User: How can a small helical protein grip a site that mixes charged side chains, greasy patches and exposed loop backbone? My target is trans-L-3-hydroxyproline dehydratase from Eumetazoa, and I have a 92-residue minibinder.

Target: MEGAPAIPQLPPHDASTPALSVVDMHTGGEPLRIVLAGCPEVLGPTLLAKRRYMRQHLDHVRRRLLLEPRGHRDMYGAVLVRSELPDAHLGVLFMHNAGYSSMCGHAVLALGRFAVDFGLLSAPPAGAREVQVNIHCPCGLVAAFVACESGRSCGPVRFHSVPAFLLASDLTVDVPRHGKILVDIAYGGAFYAFVNAADLGLDVCLAKTKDLVDAASAVTAAVKAQFKITHPESEDLAFLYGTILTDGKDAYDEEPTTNICVFADEQVDRSPTGSGVTARIALQYHKGLLGLNQPRAFKSSTTGSMFTGSAVREAKCGDFKAVIVEVSGQAHYTGTASFTVEDDDPLKDGFLLK

Starting design: MSLKEFLEKELEAFMKEFIKLYLKDESPEFIEKFKEEASKQFDEMHKALKEKGYVSYLSGGNLDGLLDEYDELADEAERRLKEALKEREKKR

Computed backbone of the complex, before any changes:
């Protein structure tokens, strides 16, 4: 008879600012805070117009949920919107601590599971073992494939990449304090430099995270200074997104290859990095180390979480031979929350220590 | 996709949805005026982005940077569109 204890209620306050209700998830350790309620309607005739509206008029929602004390450094969020595309099941605006992004691979995996479990699909086939969820992202329409049992998600989610390719291999880069380092550069939705951590005197599994971050940041700076990144479909606006330090295991093995991705302002990806797995599969495929439909496991050195990558189809990107890569990972719910915002709180719009 | 193709697709979607949402009760003459002005503003956005060196929607994998520039230009285009439509209404 005595079930769960009653949940205390907050004292009454002015209702002019509605509470923000969320579902929290993670994919491979990378968080996603999905907004359920309390965000005003995001206006606009298209997804890109809605993104602009959110940035201009509703950015306080991003700050309140993703910055301290309600969020934290390196936090991610999603606002769900209606899409103007008839084939889309939902539209999404991806948020992070500094703003908005066009794509977020770990979020796509989480949203695929969320869409199935929360019944966002209008008519999923009865008894289907896998459901396709079409997510309208700022980068375009992305299909997530969700393993299902009895109408509920039950396993990994997978999606297919943009055309991925190897830009340069065995590039010699002079990295301060480390000397001449061999670097591969590949594209999987973003450009990454790939370096065997051992060449920097580091064990990707055992080194302190700070040492890996410092070394990876030095590689990124050196590559930017010494090599011009270009994308065949854009004449001169490409840039190196970050550096992925690896255990050097590019040859196929049933055992996972381990890596750490350092990007942006010395941020560490807690997951194996979806676009990084994509780029590295293309790298391994181009070097003849993997074939089509040959899955490979990738492990995060920081959390031990795993993604699987597989080159599933040949493609082209300009003159580069490319592959479409299937990335697979598992998303988990971590909780729900309702956040109060008091109008006279001078810190209500959040802050970050750094 | 080239920057021009991207902007043409966005303009078409923008006009279609905007008319459906906000202008369905307006006269055909006002809707035509809206389409004309929106097209003009998108042409000006294309020129401004091209002058900043953007030539494709993917922009070498820096789509976030392209979208930030697009947002700033779209703000200005929205203001000009609203003003042009308001001035034409006054002259009726």
């Amino acid at each position: 008879m005595e079930g769960a204890p009653a949940i205390p209620q907050l004292p009454p306050h002015d209702a002019s600012t509605p509470a923000l209700s969320v579902v929290d998830m993670h994919t491979g350790g990378e968080p996603l805070r999905i907004v359920l309620a309390g965000c005003p309607e995001v206006l606009g005739p298209t997804l890109l117009a809605k993104r602009r509206y959110m940035r201009q008029h509703l950015d306080h929602v991003r700050r309140r949920l993703l910055l301290e004390p309600r969020g934290h450094r390196d936090m991610y969020g999603a606002v769900l919107v209606r899409s103007e595309l008839p084939d889309a099941h939902l539209g999404v605006l991806f948020m992070h601590n500094a703003g908005y992004s066009s794509m977020c691979g770990h979020a796509v995996l989480a949203l695929g599971r969320f869409a199935v479990d929360f019944g966002l699909l209008s008519a999923p086939p009865a008894g289907a073992r896998e459901v396709q969820v079409n997510i309208h992202c700022p980068c375009g329409l992305v299909a997530a494939f969700v393993a299902c049992e009895s109408g509920r998600s039950c396993g990994p989610v997978r999606f297919h990449s943009v055309p991925a390719f190897l830009l340069a291999s065995d590039l010699t880069v002079d990295v301060p304090r480390h000397g001449k380092i061999l670097v591969d550069i590949a594209y999987g939705g973003a450009f990454y430099a790939f370096v065997n951590a051992a060449d920097l005197g580091l064990d990707v599994c055992l080194a302190k995270t700070k040492d890996l971050v410092d070394a990876a940041s030095a590689v990124t700076a050196a590559v930017k200074a010494q090599f011009k990144i270009t994308h065949p479909e854009s004449e001169d606006l490409a840039f190196l997104y970050g550096t992925i330090l690896t255990d050097g295991k590019d040859a196929y093995d049933e055992e996972p290859t381990t890596n750490i991705c350092v990007f942006a302002d010395e941020q560490v990806d807690r997951s194996p990095t979806g676009s990084g797995v994509t780029a590295r599969i293309a790298l391994q495929y181009h070097k003849g180390l993997l074939g089509l439909n040959q899955p490979r496991a990738f492990k995060s050195s920081t959390t031990g979480s795993m993604f699987t990558g597989s080159a599933v189809r040949e493609a082209k990107c300009g003159d580069f031979k490319a592959v479409i890569v299937e990335v697979s990972g598992q998303a988990h719910y971590t909780g729900t929350a309702s956040f109060t915002v008091e109008d006279d709180d001078p810190l209500k719009d959040g802050f970050l220590l750094k | 996709m080239s920057l021009k193709e991207f902007l043409e697709k966005e303009l078409e979607a923008f006009m279609k949805e905007f008319i459906k949402l906000y202008l369905k009760d307006e006269s055909p003459e006002f809707i035509e005026k809206f389409k004309e002005e929106a097209s003009k503003q998108f042409d000006e956005m294309h020129k401004a982005l091209k002058e900043k060196g953007y030539v494709s929607y993917l922009s070498g994998g820096n789509l976030d940077g392209l979208l930030d520039e697009y947002d700033e230009l779209a703000d200005e285009a929205e203001r000009r569109l609203k003003e042009a439509l308001k001035e034409r209404e006054k002259k009726r």

Expert: It has to pair the charges, cover the nonpolar patches and give buried polar groups hydrogen-bond partners. All structures and binding outcomes here are computed predictions, not measurements.

In the starting design, which is our first working design, helix 1 lies against target P45, T46 and L48. A binder loop runs past target P138, C139 and E233, and acidic residues on helix 3 face target R51, R52 and R55.

User: Assess whether E to Q at position 10, in helix 1, damages binding.

Expert: It does; predicted binding suffers. Binder E10 hydrogen-bonds to target T46 and rests against T46 and L48, whereas Q10 keeps only L48. Removing the charge should ease repulsion from nearby target E84, but the carboxylate's bond to T46 seems to be worth more. The working design keeps E10.

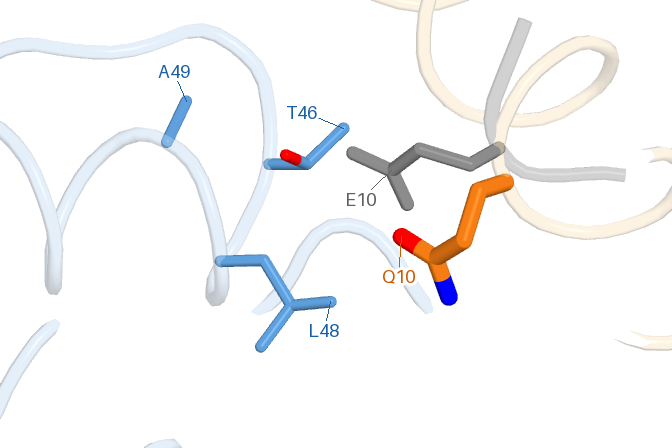
E to Q at position 10 near target T46 and L48, with the old side chain gray, the new one orange and target residues blue. Each close-up shows one of several predicted models, with close polar atoms joined by dashes; the text follows the consensus of the predictions, so the two can differ.

User: Should I prioritize L to E at position 67, in helix 3?

Expert: No, deprioritize it; predicted binding falls sharply. Binder L67 nestles against target L48 and R51, and with glutamate the model cannot place the binder reliably. An acid near arginine sounds attractive, but this spot probably needs a nonpolar surface, and burying a charge beside leucine is costly. L67 stays.

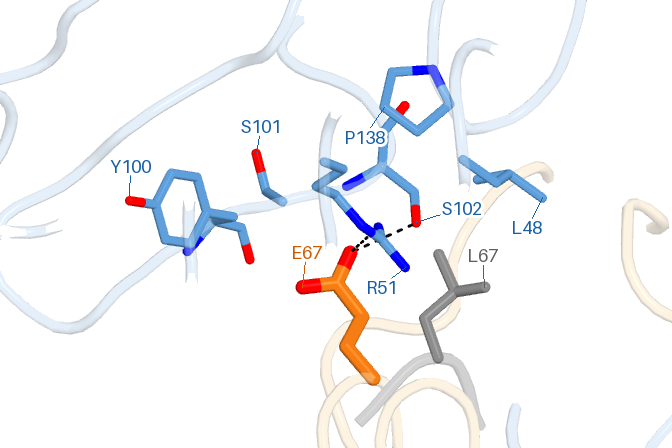
L to E at position 67, with target L48, R51, S102 and P138.

User: Evaluate F to H at position 14, in helix 1: better binder, worse binder, or equivalent?

Expert: Worse binder, by prediction. The ring of binder F14 lies against target P45, a favorable pairing of aromatic and proline. The histidine variant has no dependable modelled arrangement, so its contacts are unknown. A smaller, more polar ring plausibly covers proline less well, and F14 is retained.

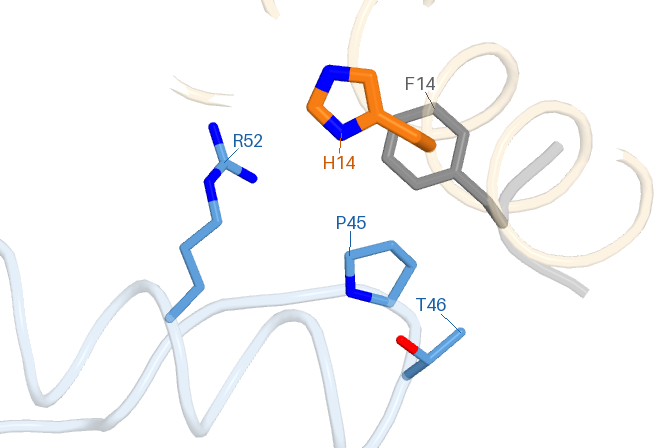
F to H at position 14, with target P45, T46 and R52.

User: What's the likely effect of S to R at position 56, in the loop?

Expert: Likely a gain in binding. Binder S56 hydrogen-bonds to the backbone of target E233, while R56 lies along that residue and forms a salt bridge with it. Pairing the acid with a long, positive side chain probably drives the gain.

Neighboring contacts shift too. Binder Y57 picks up a hydrogen bond to the target C139 backbone, and binder Y54 moves from target L237 to D236. Binder N62 and L63 lose their packing against target F239 and S102, respectively. R56 joins the working design.

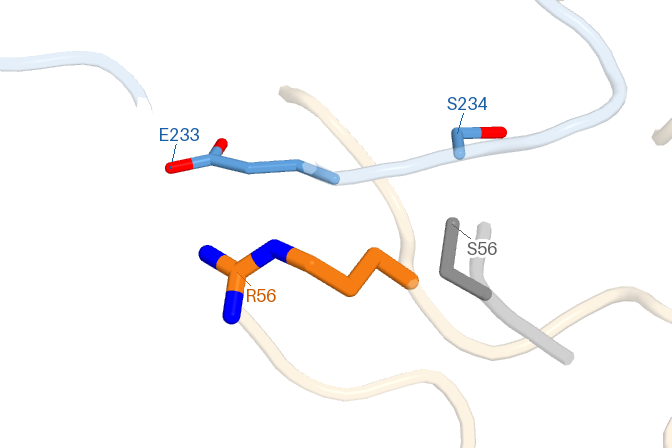
S to R at position 56, with target E233 and S234.

User: Assess whether S to P at position 59, in the same loop, damages binding.

Expert: It doesn't; predicted binding improves. Binder S59 hydrogen-bonds to the backbone of target C139, whereas P59 only grazes C139 and V162, so the contacts don't explain the gain. Proline restricts the backbone and may hold the loop in a shape that suits the site. The working design now carries R56 and P59.

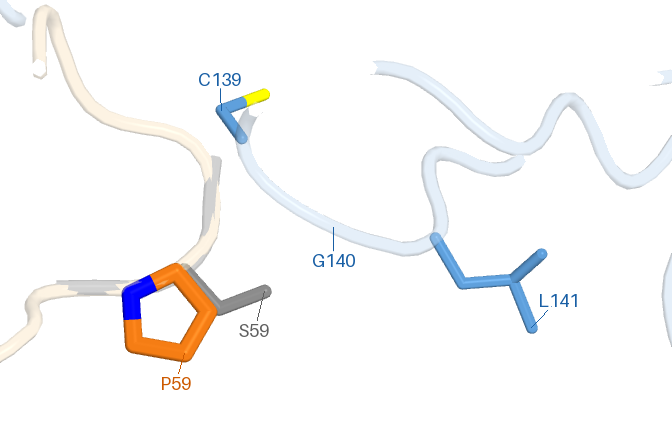
S to P at position 59, with target C139, G140 and L141.

User: With that loop in place, should I prioritize E to Q at position 10?

Expert: No; this time the predicted fall is large. Binder Q10 again touches target L48 but gives up the hydrogen bond and packing with T46, and binder L58 also slips off target L237. Seeing the same local loss in two backgrounds strengthens the inference that the T46 interaction matters. E10 remains.

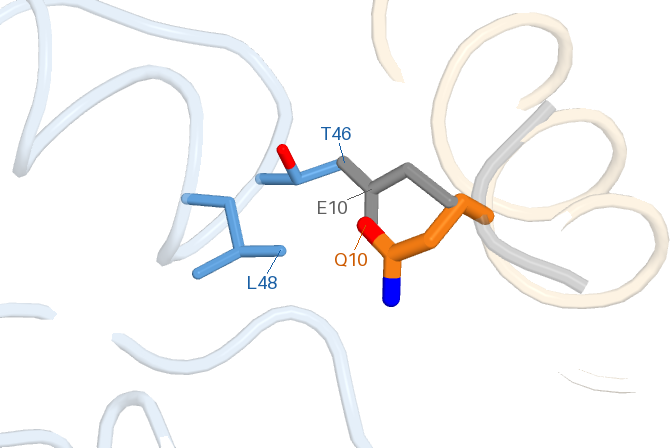
E to Q at position 10 in the design carrying R56 and P59, with target T46 and L48.

User: Evaluate L to F at loop position 58: better, worse, or equivalent?

Expert: A much worse binder in the predictions. Binder L58 sits against target E233 and L237. F58 keeps both and reaches V162, P163, Y187 and C317, while binder N62 gains a backbone hydrogen bond to target G189.

Those additions don't account for the loss. The rigid ring might force an awkward fit on the loop, and a broader footprint is not necessarily a better one. The working design keeps L58.

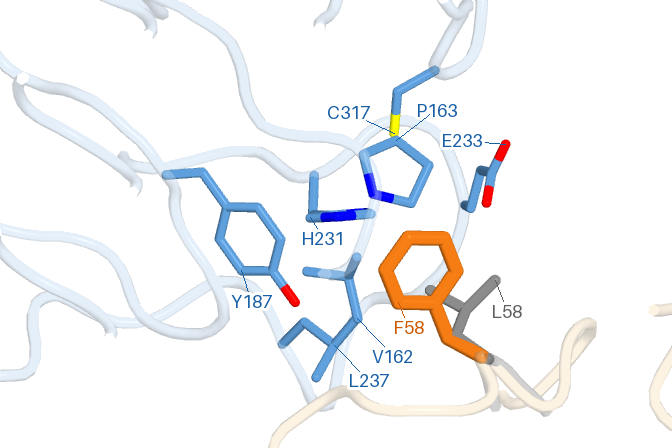
L to F at position 58, with target V162, P163, Y187, E233, L237 and C317.

User: What's the likely effect of G to Q at position 61, also in the loop?

Expert: Binding likely strengthens. With no side chain, binder G61 only skims target S102, M103, C139 and V162. Q61 fits against V162, Y187 and L237 and hydrogen-bonds to Y187, although binder L58 loses its own contact with L237.

Glutamine seems well matched to this partly polar pocket, with methylenes for the nonpolar walls and an amide for the tyrosine. Q61 is carried forward alongside R56 and P59.

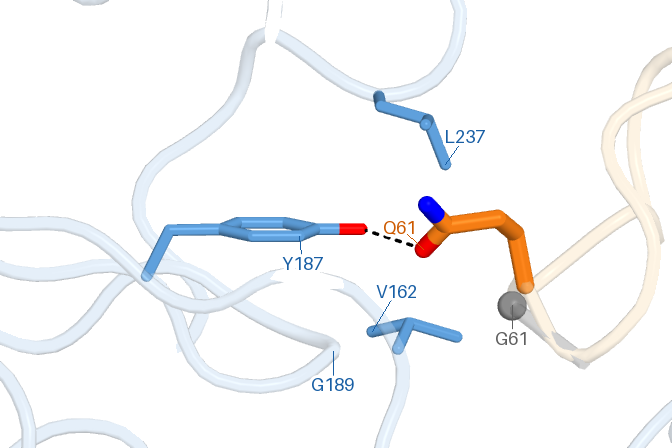
G to Q at position 61, with target V162, Y187, G189 and L237.

User: Assess whether K to L at position 24, in the loop after helix 1, damages binding.

Expert: It does; modelled binding weakens. Neither residue touches the target consistently, so any effect is presumably indirect. On helix 1, binder F14 and F18 lose contact with target P45, and binder E17 with target E84, while binder E72 gains a salt bridge to target R55. Leucine may suit an exposed loop less well than lysine, but the cause is uncertain. K24 stays.

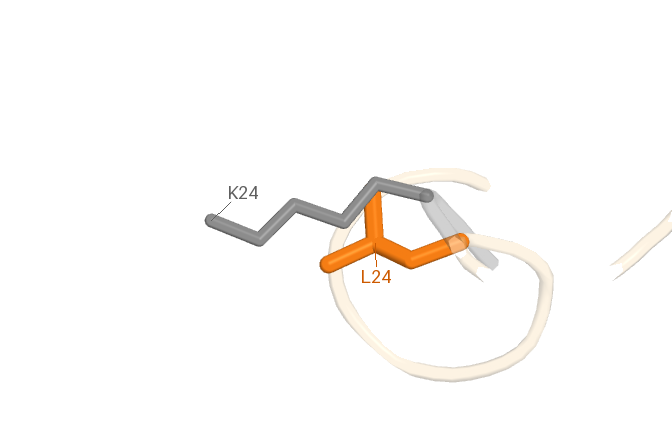
K to L at position 24, with the old binder overlaid on the new pose and no target residue near enough to draw.

User: Should I prioritize F to I at position 6, in helix 1?

Expert: No particular reason to; predicted binding is about the same. Binder F6 leans on target L48, which I6 only brushes. The helix 1 contacts lost with L24 disappear here too, so their loss need not be harmful in itself. New contacts may compensate, including binder A13 against target P45 and a backbone hydrogen bond from binder L67 to target R51. The working design keeps F6.

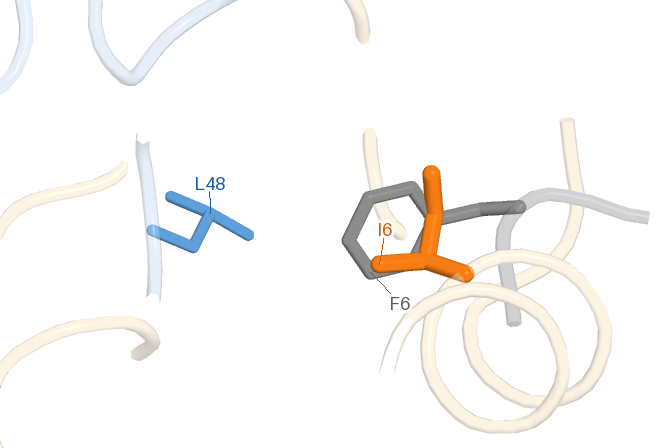
F to I at position 6, with target L48.

User: Evaluate P to I at loop position 59: better, worse, or equivalent?

Expert: Far worse, as computed. Binder P59 makes only glancing contact with target C139 and V162, yet with isoleucine the model finds no convincing way to seat the binder. Since proline also outperforms serine, this position probably rewards a compact residue that constrains the loop, and branched bulk may not fit. P59 is retained.

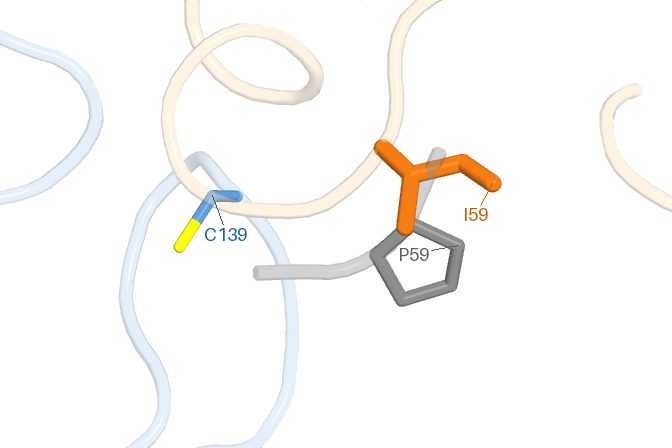
P to I at position 59 near target C139, with the variant overlaid on the earlier design's pose.

User: What's the likely effect of E to M at position 10, in helix 1?

Expert: Likely a loss in binding. Like glutamine, binder M10 keeps target L48 but loses T46, and its thioether is a poor hydrogen-bond partner. The variant also shows the same changes along helix 1 and at binder E72 as the L24 variant. Both replacements for E10 suggest that covering L48 is not enough without the bond to T46, so E10 stays.

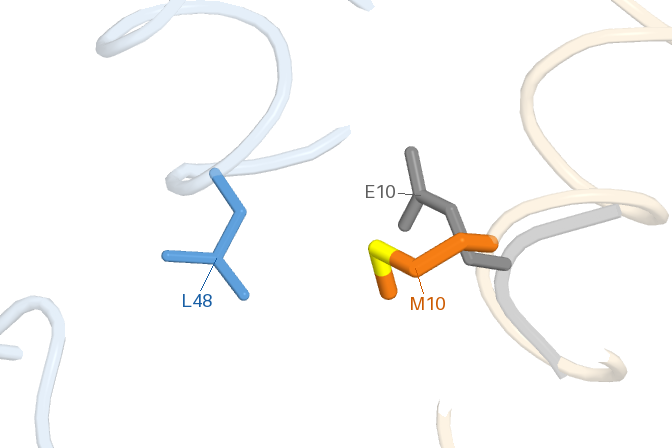
E to M at position 10 near target L48, with the old binder overlaid on the new pose.

User: Assess whether D to Y at position 75, in helix 3, damages binding.

Expert: It doesn't; predicted binding holds steady. Binder D75 forms a salt bridge with target R52 and a hydrogen bond to Q56. Y75 lies against both instead, and binder L67 loses its packing with target R51. Ring contact may make up for the polar bonds, especially as binder E78 also pairs with R52. With no clear gain, the working design keeps D75.

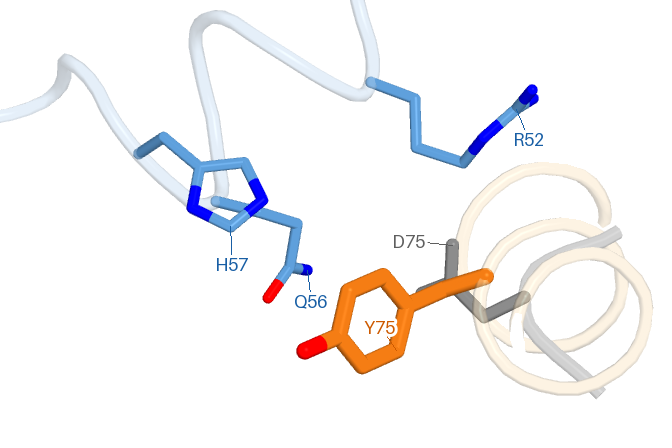
D to Y at position 75, with target R52, Q56 and H57.

User: Should I prioritize L to Y at position 21, in helix 1?

Expert: No, put it aside; predicted binding drops. Binder L21 lightly touches target P45, Y21 has no lasting target contact, and binder Y70 comes away from target L48. The larger ring may disturb how the binder's helices sit together, though these small contact changes don't establish that. L21 stays.

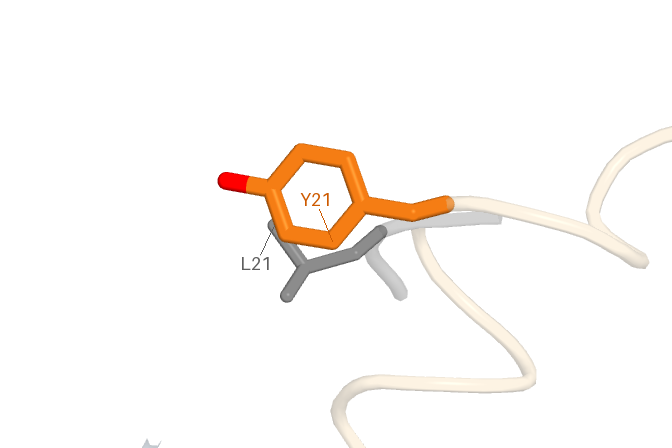
L to Y at position 21, with the old binder overlaid on the new pose and no target residue near enough to draw.

User: Which design comes out best overall, and what does this target want from a binder?

Expert: The best design carries three loop substitutions: S to R at position 56, S to P at position 59 and G to Q at position 61. It is predicted to bind far better than the starting design, with a confidently modelled interface.

Final design: MSLKEFLEKELEAFMKEFIKLYLKDESPEFIEKFKEEASKQFDEMHKALKEKGYVRYLPGQNLDGLLDEYDELADEAERRLKEALKEREKKR

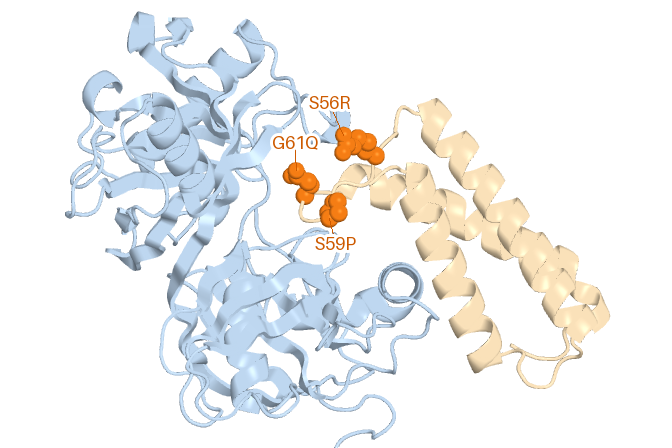
The final complex, with the target pale blue, the binder pale orange and the side chains that differ from the start as orange spheres.

In the binder's loop, the predictions favor a positive side chain at 56 for target E233, leucine at 58, proline at 59, and glutamine at 61 to fill the pocket at target V162, Y187 and L237. On the helices, they favor glutamate at 10 for target T46, phenylalanine at 14 over target P45, and leucine at 67 against target L48 and R51.

Binder D64 hydrogen-bonds to target S102, and D68, D71 and E78 pair with the target's arginines, though no variant tests these. Position 6 tolerates isoleucine, and position 75 tolerates tyrosine.

The predictions argue against a charge at 67, a more polar ring at 14, extra bulk at 58 or 59, and giving up the bond from position 10 to target T46. They also favor keeping binder L21 and K24, even though these make little or no contact with the target.